# Mutating a nanobody against an archaeal Mrr domain protein

The target is the restriction endonuclease type IV Mrr domain-containing protein from a Thermoprotei archaeon, possibly a single domain of it.

Target sequence: MRDPANVSCGSELEEARDAVRRLLEGEGFKVELGGAVKGESGHEYKFDVVAWKKGRRICLDFAGPEKGTLLLAMAKALDVRDSDFLLLVRHAPSKLVEMLKGCKSFKAIPYEKLSDLLENLKSYLRSG

Starting nanobody, numbered sequentially along the chain: QVQLVESGGGLVQAGGSLRLSCGASGTDISIVLAGWYRQASGKQRELVASILILGETAYADSVKGRFTISRDNAKNTVYLQMNSLKPEDTAVYYCKALVFYRARFGFYWGQGTQVTVSS

Modelled complex:
Amino acid sequence: MRDPANVSCGSELEEARDAVRRLLEGEGFKVELGGAVKGESGHEYKFDVVAWKKGRRICLDFAGPEKGTLLLAMAKALDVRDSDFLLLVRHAPSKLVEMLKGCKSFKAIPYEKLSDLLENLKSYLRSG
Amino acid sequence: QVQLVESGGGLVQAGGSLRLSCGASGTDISIVLAGWYRQASGKQRELVASILILGETAYADSVKGRFTISRDNAKNTVYLQMNSLKPEDTAVYYCKALVFYRARFGFYWGQGTQVTVSS
Repeated sequence: MRDPANVSCGSELEEARDAVRRLLEGEGFKVELGGAVKGESGHEYKFDVVAWKKGRRICLDFAGPEKGTLLLAMAKALDVRDSDFLLLVRHAPSKLVEMLKGCKSFKAIPYEKLSDLLENLKSYLRSG
Repeated sequence: QVQLVESGGGLVQAGGSLRLSCGASGTDISIVLAGWYRQASGKQRELVASILILGETAYADSVKGRFTISRDNAKNTVYLQMNSLKPEDTAVYYCKALVFYRARFGFYWGQGTQVTVSS
């Protein structure tokens, strides 16, 4: 059991990745953590989670609210074709969420707690 | 509105080095993804090296260990350091970038710069 005072955002992220993996596997997806996907540019991108089911590919990244991190996620979404791209945004400021709603290349799923993330992701998977 | 300008090409002896630059015009520009591509006569354009806004790089196998892509965000410039050049590296080199500017994303190409490596 980890000391809560020493737990970093990285450890919390690992728990979130595992939980997302289990949810996707429960929905029938094959899941690859840290999977690589080649973009139209030729650049090979790593995603936190790559999942596929009967030709459908979903690429998921966790992102904090930092501009550089979010700009990178946008580049992935614009350069990687033929996949659903989900951006899982922790602690997203409302101004940033409004900016991301204008993007048609991917779905942003804001969250504060892991339980919120999992409910929102499950809703996305069932609607689409 | 955004322009990419390459420089640094030329004629160089095998074993030599060149440094290519790709500068992006404009204020408050973020180069989110940049790549160097090359096209040798009679061949398809191929990706040589690429770099992401947070610094992750990728290289074609044929240039690994000899070429280094880098960036200077303050100058809105991406560089390709080419060492241990071979005649097979002879090509027109193009910069391509995904740029975030004025709340919009766009892909841009430079005009190309010739690199000729003599044996």

All structures and binding outcomes here are computed predictions, not measurements.

## Step 1: S to T at position 50, L to R at position 52

The variant with these CDR2 mutations is predicted to bind much less tightly than the parent sequence. In the parent, binder S50 hydrogen-bonds to target H43, and L52 rests against target H43, Y45 and L72. The variant has no reliable pose. An added methyl may crowd the histidine, or a long, charged arginine may suit this largely nonpolar patch poorly.

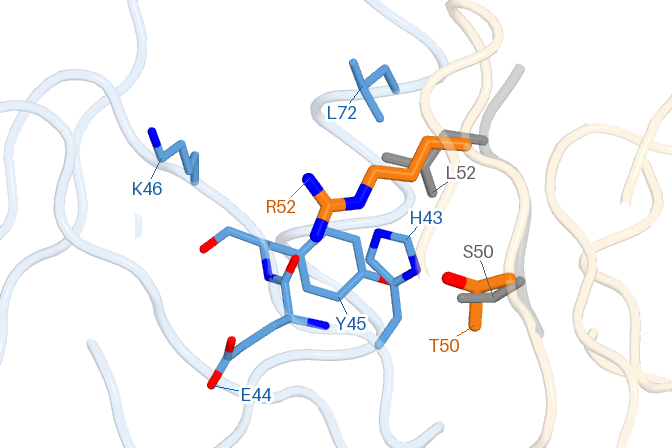
S to T at position 50 and L to R at position 52 on the parent pose near target H43, Y45 and L72, with old side chains gray, new ones orange and target residues blue. The close-ups each come from a single predicted structure, whose polar contacts are dashed; only those that persist from model to model count as bonds in the text.

## Step 2: A to N at position 58, L to I at position 98

If these CDR2 and CDR3 mutations are made, binding is likely to be better. Binder A58 only grazes target H43, whereas the longer N58 lies against it. Binder L98 contacts target A75 and L78, while I98 has no consistent partner in this model. The contacts suggest asparagine as the source of the gain, though it is not tested alone. Both mutations enter the parent sequence.

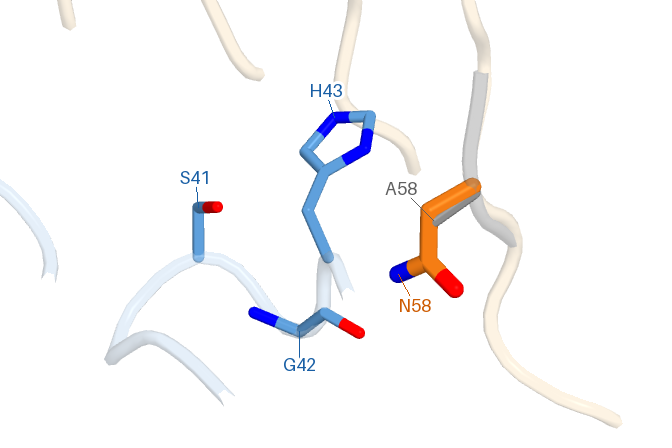
A to N at position 58, overlaid beside target S41, G42 and H43.

## Step 3: S to P at position 30, S to K at position 50

After these mutations, the binder is predicted to hold the target far more loosely than the parent sequence does. Binder S30 in CDR1 only skims target K67 and L71, while S50 hydrogen-bonds to target H43. No dependable complex emerges. Lysine is probably too long to replace that serine, although proline could also distort CDR1.

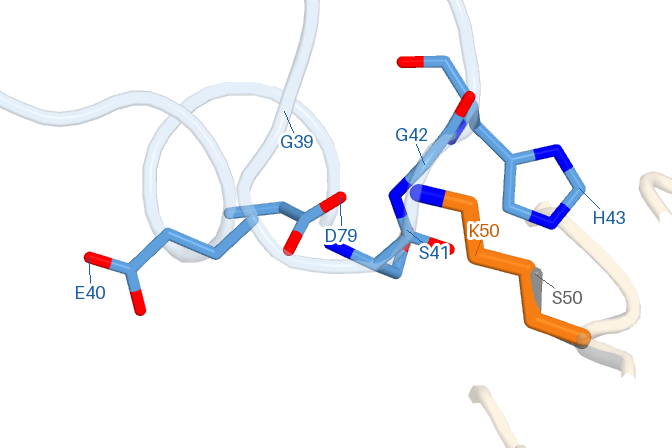
S to K at position 50 on the parent pose, near target S41, G42 and H43.

## Step 4: L to S at position 52, F to I at position 100

The predicted effect of this pair on binding is strongly unfavorable. Binder L52 covers target H43, Y45 and L72, and F100 in CDR3 leans on target L71. The variant cannot be placed with confidence, perhaps because both mutations remove nonpolar surface.

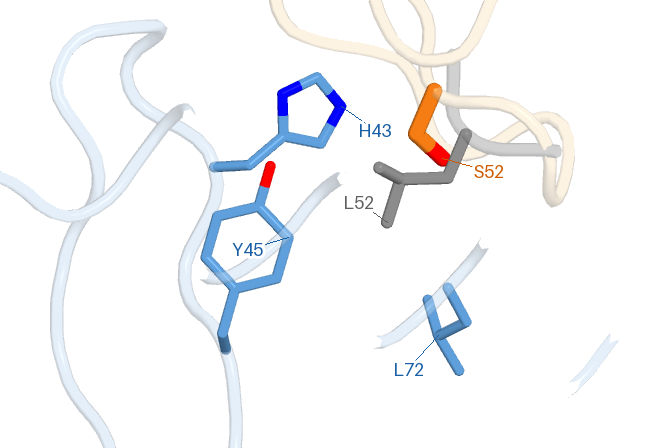
L to S at position 52, with target H43, Y45 and L72.

## Step 5: L to Y at position 33, L to T at position 52

With these mutations, interaction with the target is predicted to be favored. In CDR1, binder Y33 keeps leucine's contact with target H43 and extends to S41. Binder T52 gives up target Y45 but retains H43 and L72, and binder V32 now also meets L72. The smaller threonine may make room for the ring while still offering a methyl for packing. Both mutations are carried forward.

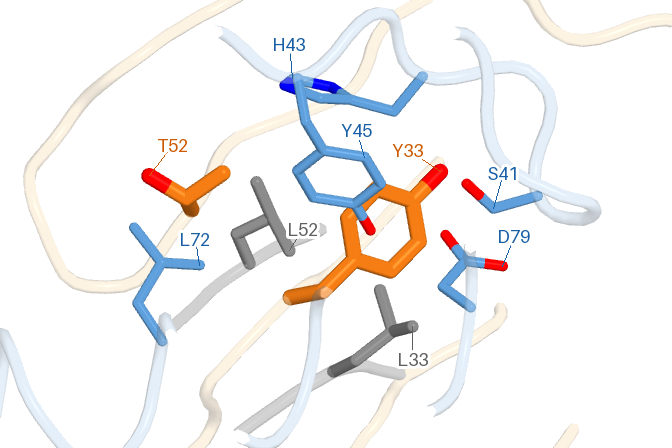
L to Y at position 33 and L to T at position 52, with target S41, H43, Y45 and L72.

## Step 6: K to P at position 96, F to Y at position 105

This variant's modelled complex is much weaker than that of the parent sequence. Binder K96, at the base of CDR3, hardly reaches target S41, but F105 lies along the target helix at L71, M74, A75 and L78. No convincing pose remains. A hydroxyl may be costly on that greasy surface, or proline may disrupt the strand leading into the loop.

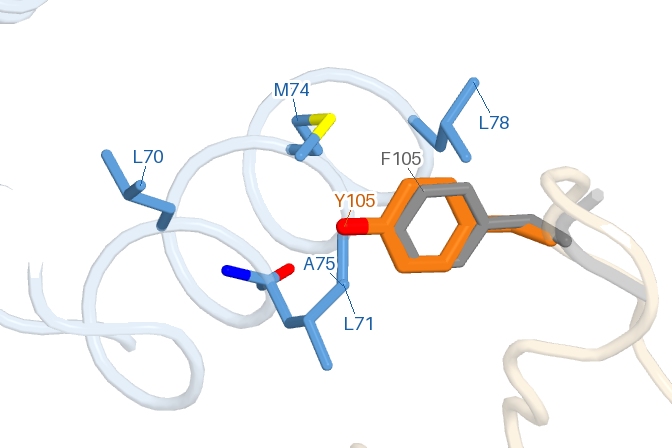
F to Y at position 105 on the parent pose, near target L71, M74, A75 and L78.

## Step 7: N to D at position 58, F to L at position 100

If both mutations are made, binding is likely to be much poorer. In the parent, binder N58 touches target H43 and hydrogen-bonds to the backbone of E44. D58 scarcely reaches either, plausibly because it lacks the amide donor and brings negative charge toward a glutamate. Binder L100 still meets target L71, and F107 gains target D79, apparently without compensating.

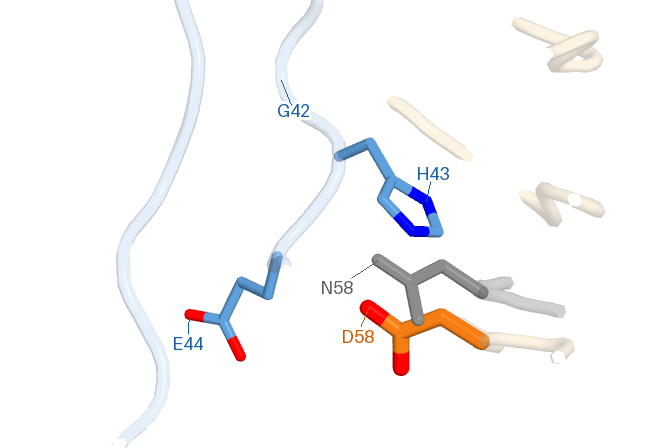
N to D at position 58, with target G42, H43 and E44.

## Step 8: T to N at position 52, L to S at position 54

After these CDR2 mutations, the binder's predicted grip is far looser than that of the parent sequence. Binder T52 contacts target H43 and L72, and L54 covers target G68 and L72. The variant finds no trustworthy pose. Both replacements are more polar, which may leave target L72 poorly buried.

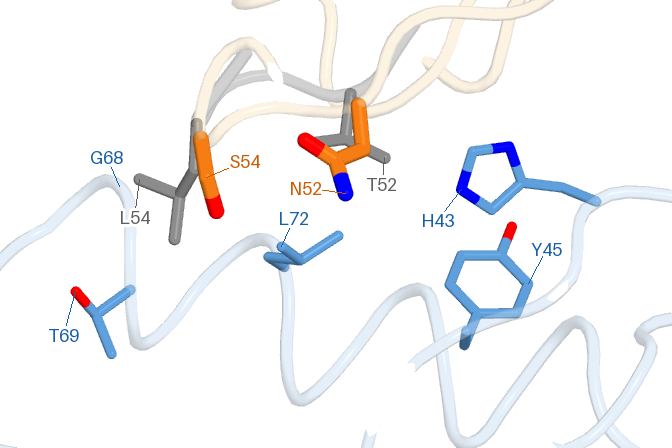
T to N at position 52 and L to S at position 54 on the parent pose, near target H43, G68 and L72.

## Step 9: S to Y at position 30, Y to T at position 33

These CDR1 mutations have essentially no predicted effect on binding. Binder Y30 turns serine's glancing approach into packing against target K67 and L71, with a hydrogen bond to K67. Binder T33 loses target S41, keeps H43 and hydrogen-bonds to Y45. Binder T52 also reaches target Y45, and E56 bonds to the backbone of target K46. The added contacts do not explain the unchanged outcome, and the parent sequence stays.

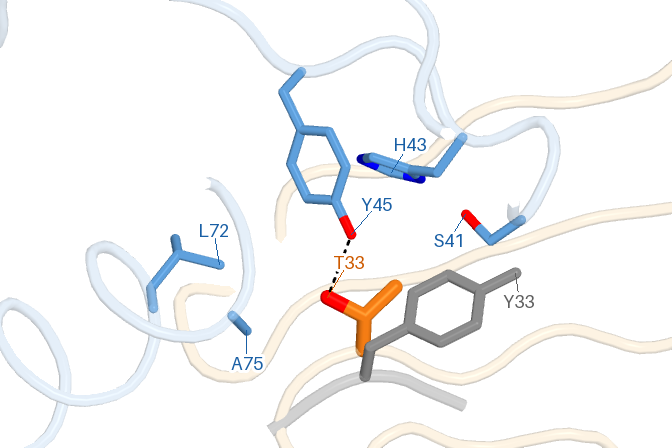
Y to T at position 33, with target S41, H43 and Y45.

## Step 10: R to T at position 104, F to M at position 105

With these CDR3 mutations, interaction with the target is expected to be favored. Binder position 104 makes no lasting contact with either side chain. Binder M105 keeps target L71, M74 and A75 but releases L78. Meanwhile binder F107 gains target D79, and V32 loses target L72. Flexible methionine may fit the helix more comfortably than a rigid ring, though an indirect effect of T104 is possible. Both join the parent sequence.

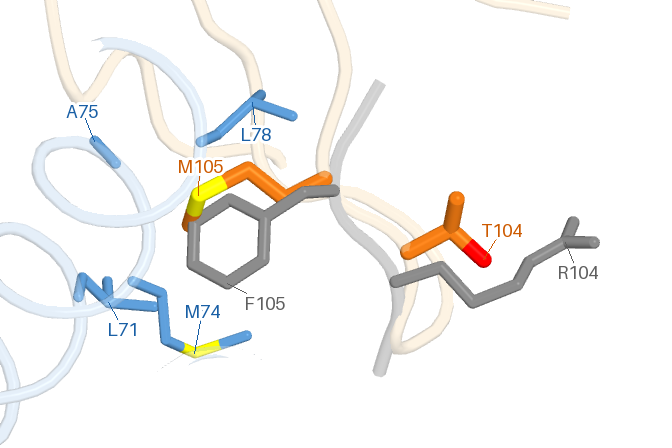
R to T at position 104 and F to M at position 105, with target L71, M74, A75 and L78.

## Step 11: T to W at position 52, F to W at position 100

The double tryptophan variant is predicted to bind much less tightly than the parent sequence. Binder W100 keeps phenylalanine's partners, target L71 and M74, while W52 trades target H43 for Y45 and retains L72. Binder S50 stops packing against target H43, and framework residues Y37 and L47 lose their respective contacts with target S41 and G42. The added bulk seems to pry this edge of the interface open.

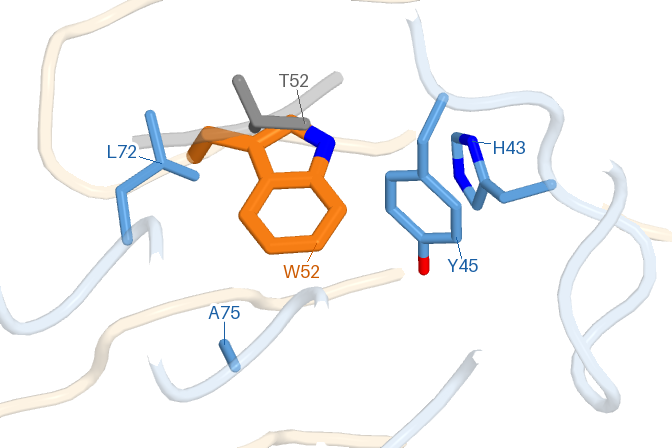
T to W at position 52, with target H43, Y45 and L72.

## Step 12: T to S at position 52, M to V at position 105

If these mutations are made, binding is likely to be far poorer. Without threonine's methyl, binder S52 loses target H43 and only brushes L72. The shorter V105 meets target A75 and L78 but no longer L71 or M74. The binder shifts, finding new contacts through V32, L54 and I98 while Y33, Y37 and L47 leave target S41 and G42. The smaller side chains may fail to hold the original position.

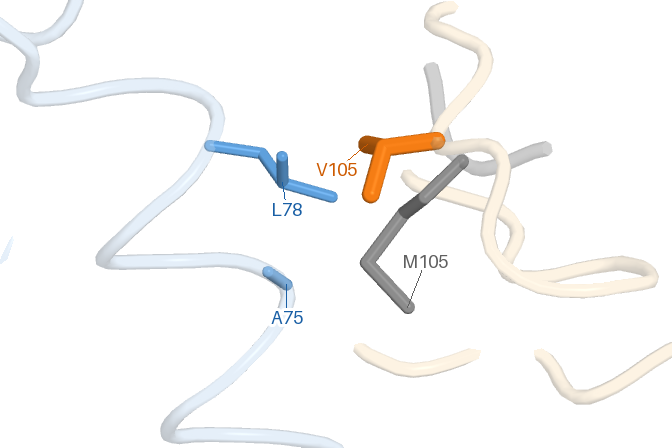
M to V at position 105, overlaid beside target A75 and L78.

## Step 13: I to L at position 53, F to I at position 100

After these mutations, the binder is expected to hold on much more loosely than the parent sequence does. In CDR2, binder L53 keeps target G68 but swaps L72 for L71. Binder I100 loses target M74 and barely reaches L71, which M105 also releases. Binder F107 picks up target S41. Although both replacements are hydrophobic, their shapes appear to cover the helix less well.

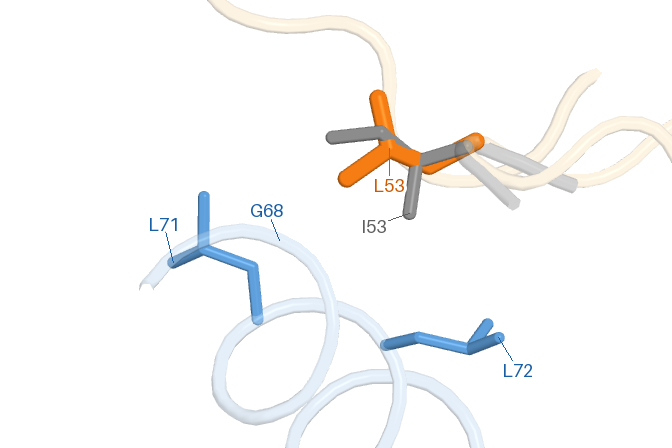
I to L at position 53, with target G68, L71 and L72.

## Step 14: Y to Q at position 33, N to G at position 58

The computed effect of this pair on binding is about neutral. Binder Q33 replaces tyrosine's packing against target S41 and H43 with hydrogen bonds to S41 and Y45. Binder G58 forfeits asparagine's hydrogen bonds to target H43 and the E44 backbone. The gains and losses may cancel, and the parent sequence is retained.

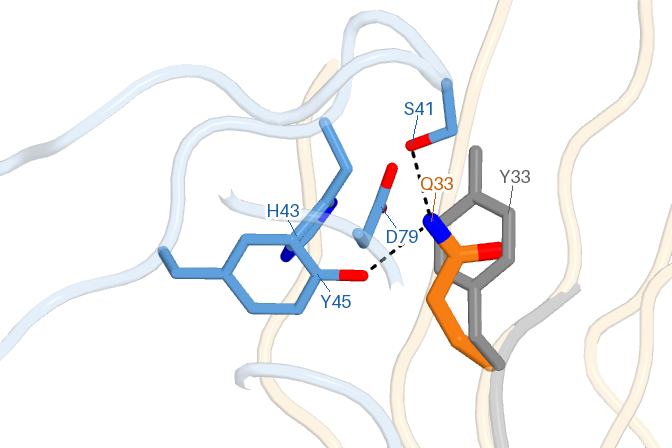
Y to Q at position 33, with target S41, H43 and Y45.

## Step 15: S to N at position 50, I to L at position 98

With these mutations, interaction is predicted to be strongly disfavored. In this parent, binder S50 bonds to target H43, and I98 sits against target A75 and D79. The variant yields no credible pose. Since the starting design docks with L98, the larger side chain at position 50 is the likelier cause.

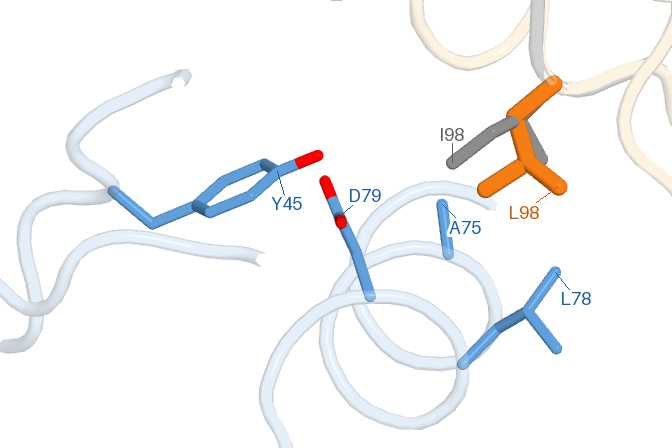
I to L at position 98 on the parent pose, near target A75, L78 and D79.

## Step 16: L to R at position 54, F to N at position 100

This variant is predicted to bind less tightly than the parent sequence. Binder R54 preserves leucine's packing against target G68 and L72 and adds a hydrogen bond to T69. Binder N100 keeps target L71 but loses M74. Replacing an aromatic ring with a small amide on this nonpolar patch may cost more than the new bond returns.

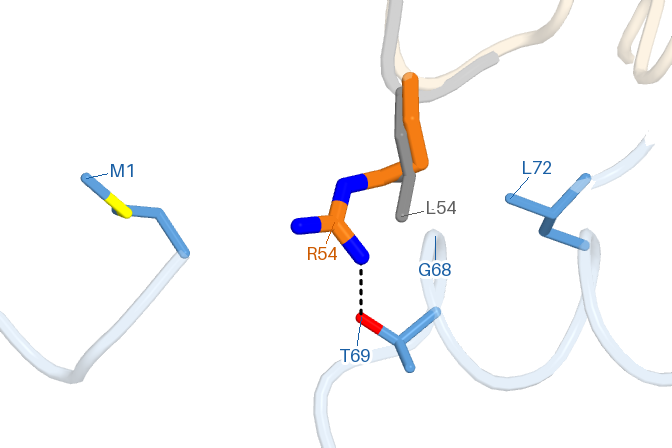
L to R at position 54, with target G68, T69 and L72.

## Step 17: Y to Q at position 33, F to T at position 107

If these mutations are made, binding is likely to be much poorer. Binder Y33 rests on target S41 and H43, and F107 in CDR3 covers target L78 and D79. The variant has no well-defined pose. Q33 is tolerated alongside G58 in step 14, which points toward the loss of the F107 ring.

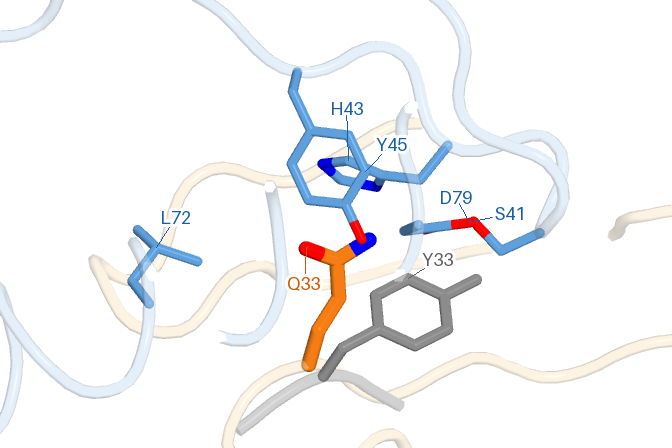
Y to Q at position 33 on the parent pose, near target S41, H43 and Y45.

## Step 18: T to K at position 52, E to N at position 56

After these CDR2 mutations, the modelled hold on the target is far looser than that of the parent sequence. Binder T52 fits against target H43 and L72, while E56 lies just within reach of target H43 and K46. No reliable pose is found. Lysine may be too long and charged for this site, and removing the glutamate may forfeit some attraction to K46.

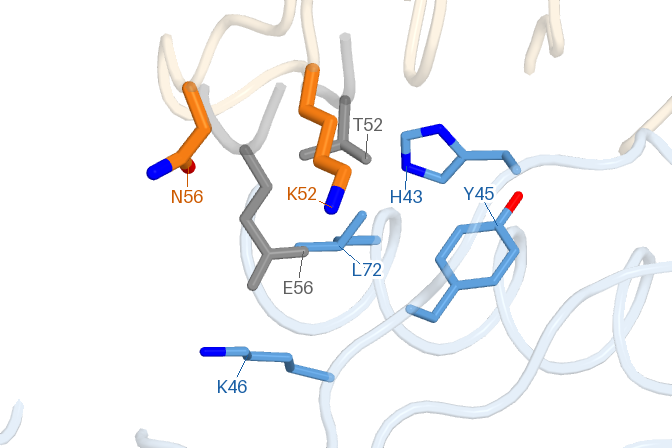
T to K at position 52 and E to N at position 56, with target H43, Y45, K46 and L72.

## The resulting design

The best design comes from step 10 and carries Y33, T52, N58, I98, T104 and M105. It has a confidently modelled interface and is predicted to bind far better than the starting nanobody.

Final sequence: QVQLVESGGGLVQAGGSLRLSCGASGTDISIVYAGWYRQASGKQRELVASITILGETNYADSVKGRFTISRDNAKNTVYLQMNSLKPEDTAVYYCKAIVFYRATMGFYWGQGTQVTVSS

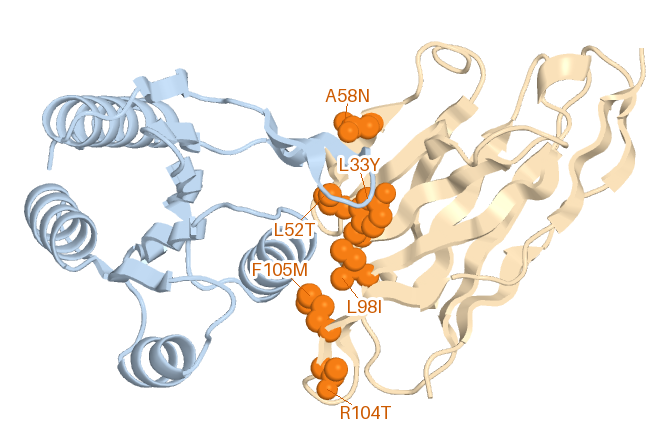
The whole final complex, with the target pale blue, the binder pale orange and side chains that differ from the start as orange spheres.

## What the predictions favor

The target offers a loop and strand around S41 to Y45, and a largely nonpolar helix face from G68 to D79. Because mutations come in pairs, the preferences at single positions are inferences.

At the loop and strand, the predictions favor small polar side chains around target H43: binder S50 bonds to it, and N58 bonds to both it and the E44 backbone. Framework Y37 and L47 hold target S41 and G42. Binder position 33 is more forgiving, with tyrosine, threonine and glutamine all appearing in comparable designs. Position 52 bridges target H43 and L72 and favors a modest side chain with nonpolar surface, either leucine or, alongside Y33, threonine.

Along the helix, the predictions favor hydrophobic side chains of suitable shape. Binder I53 and L54 cover target G68 and L72, while V32, F100 and M105 surround target L71. Binder I98 and F107 continue the packing across target A75, L78 and D79.

The predictions argue against enlarging binder S50, placing charged, very bulky or small purely polar residues at position 52, putting aspartate at position 58, or shrinking F107. Every variant that replaces F100 also fares worse. Extra contacts alone do not ensure better predicted binding, which tends to fall when either the loop or the helix loses its cover.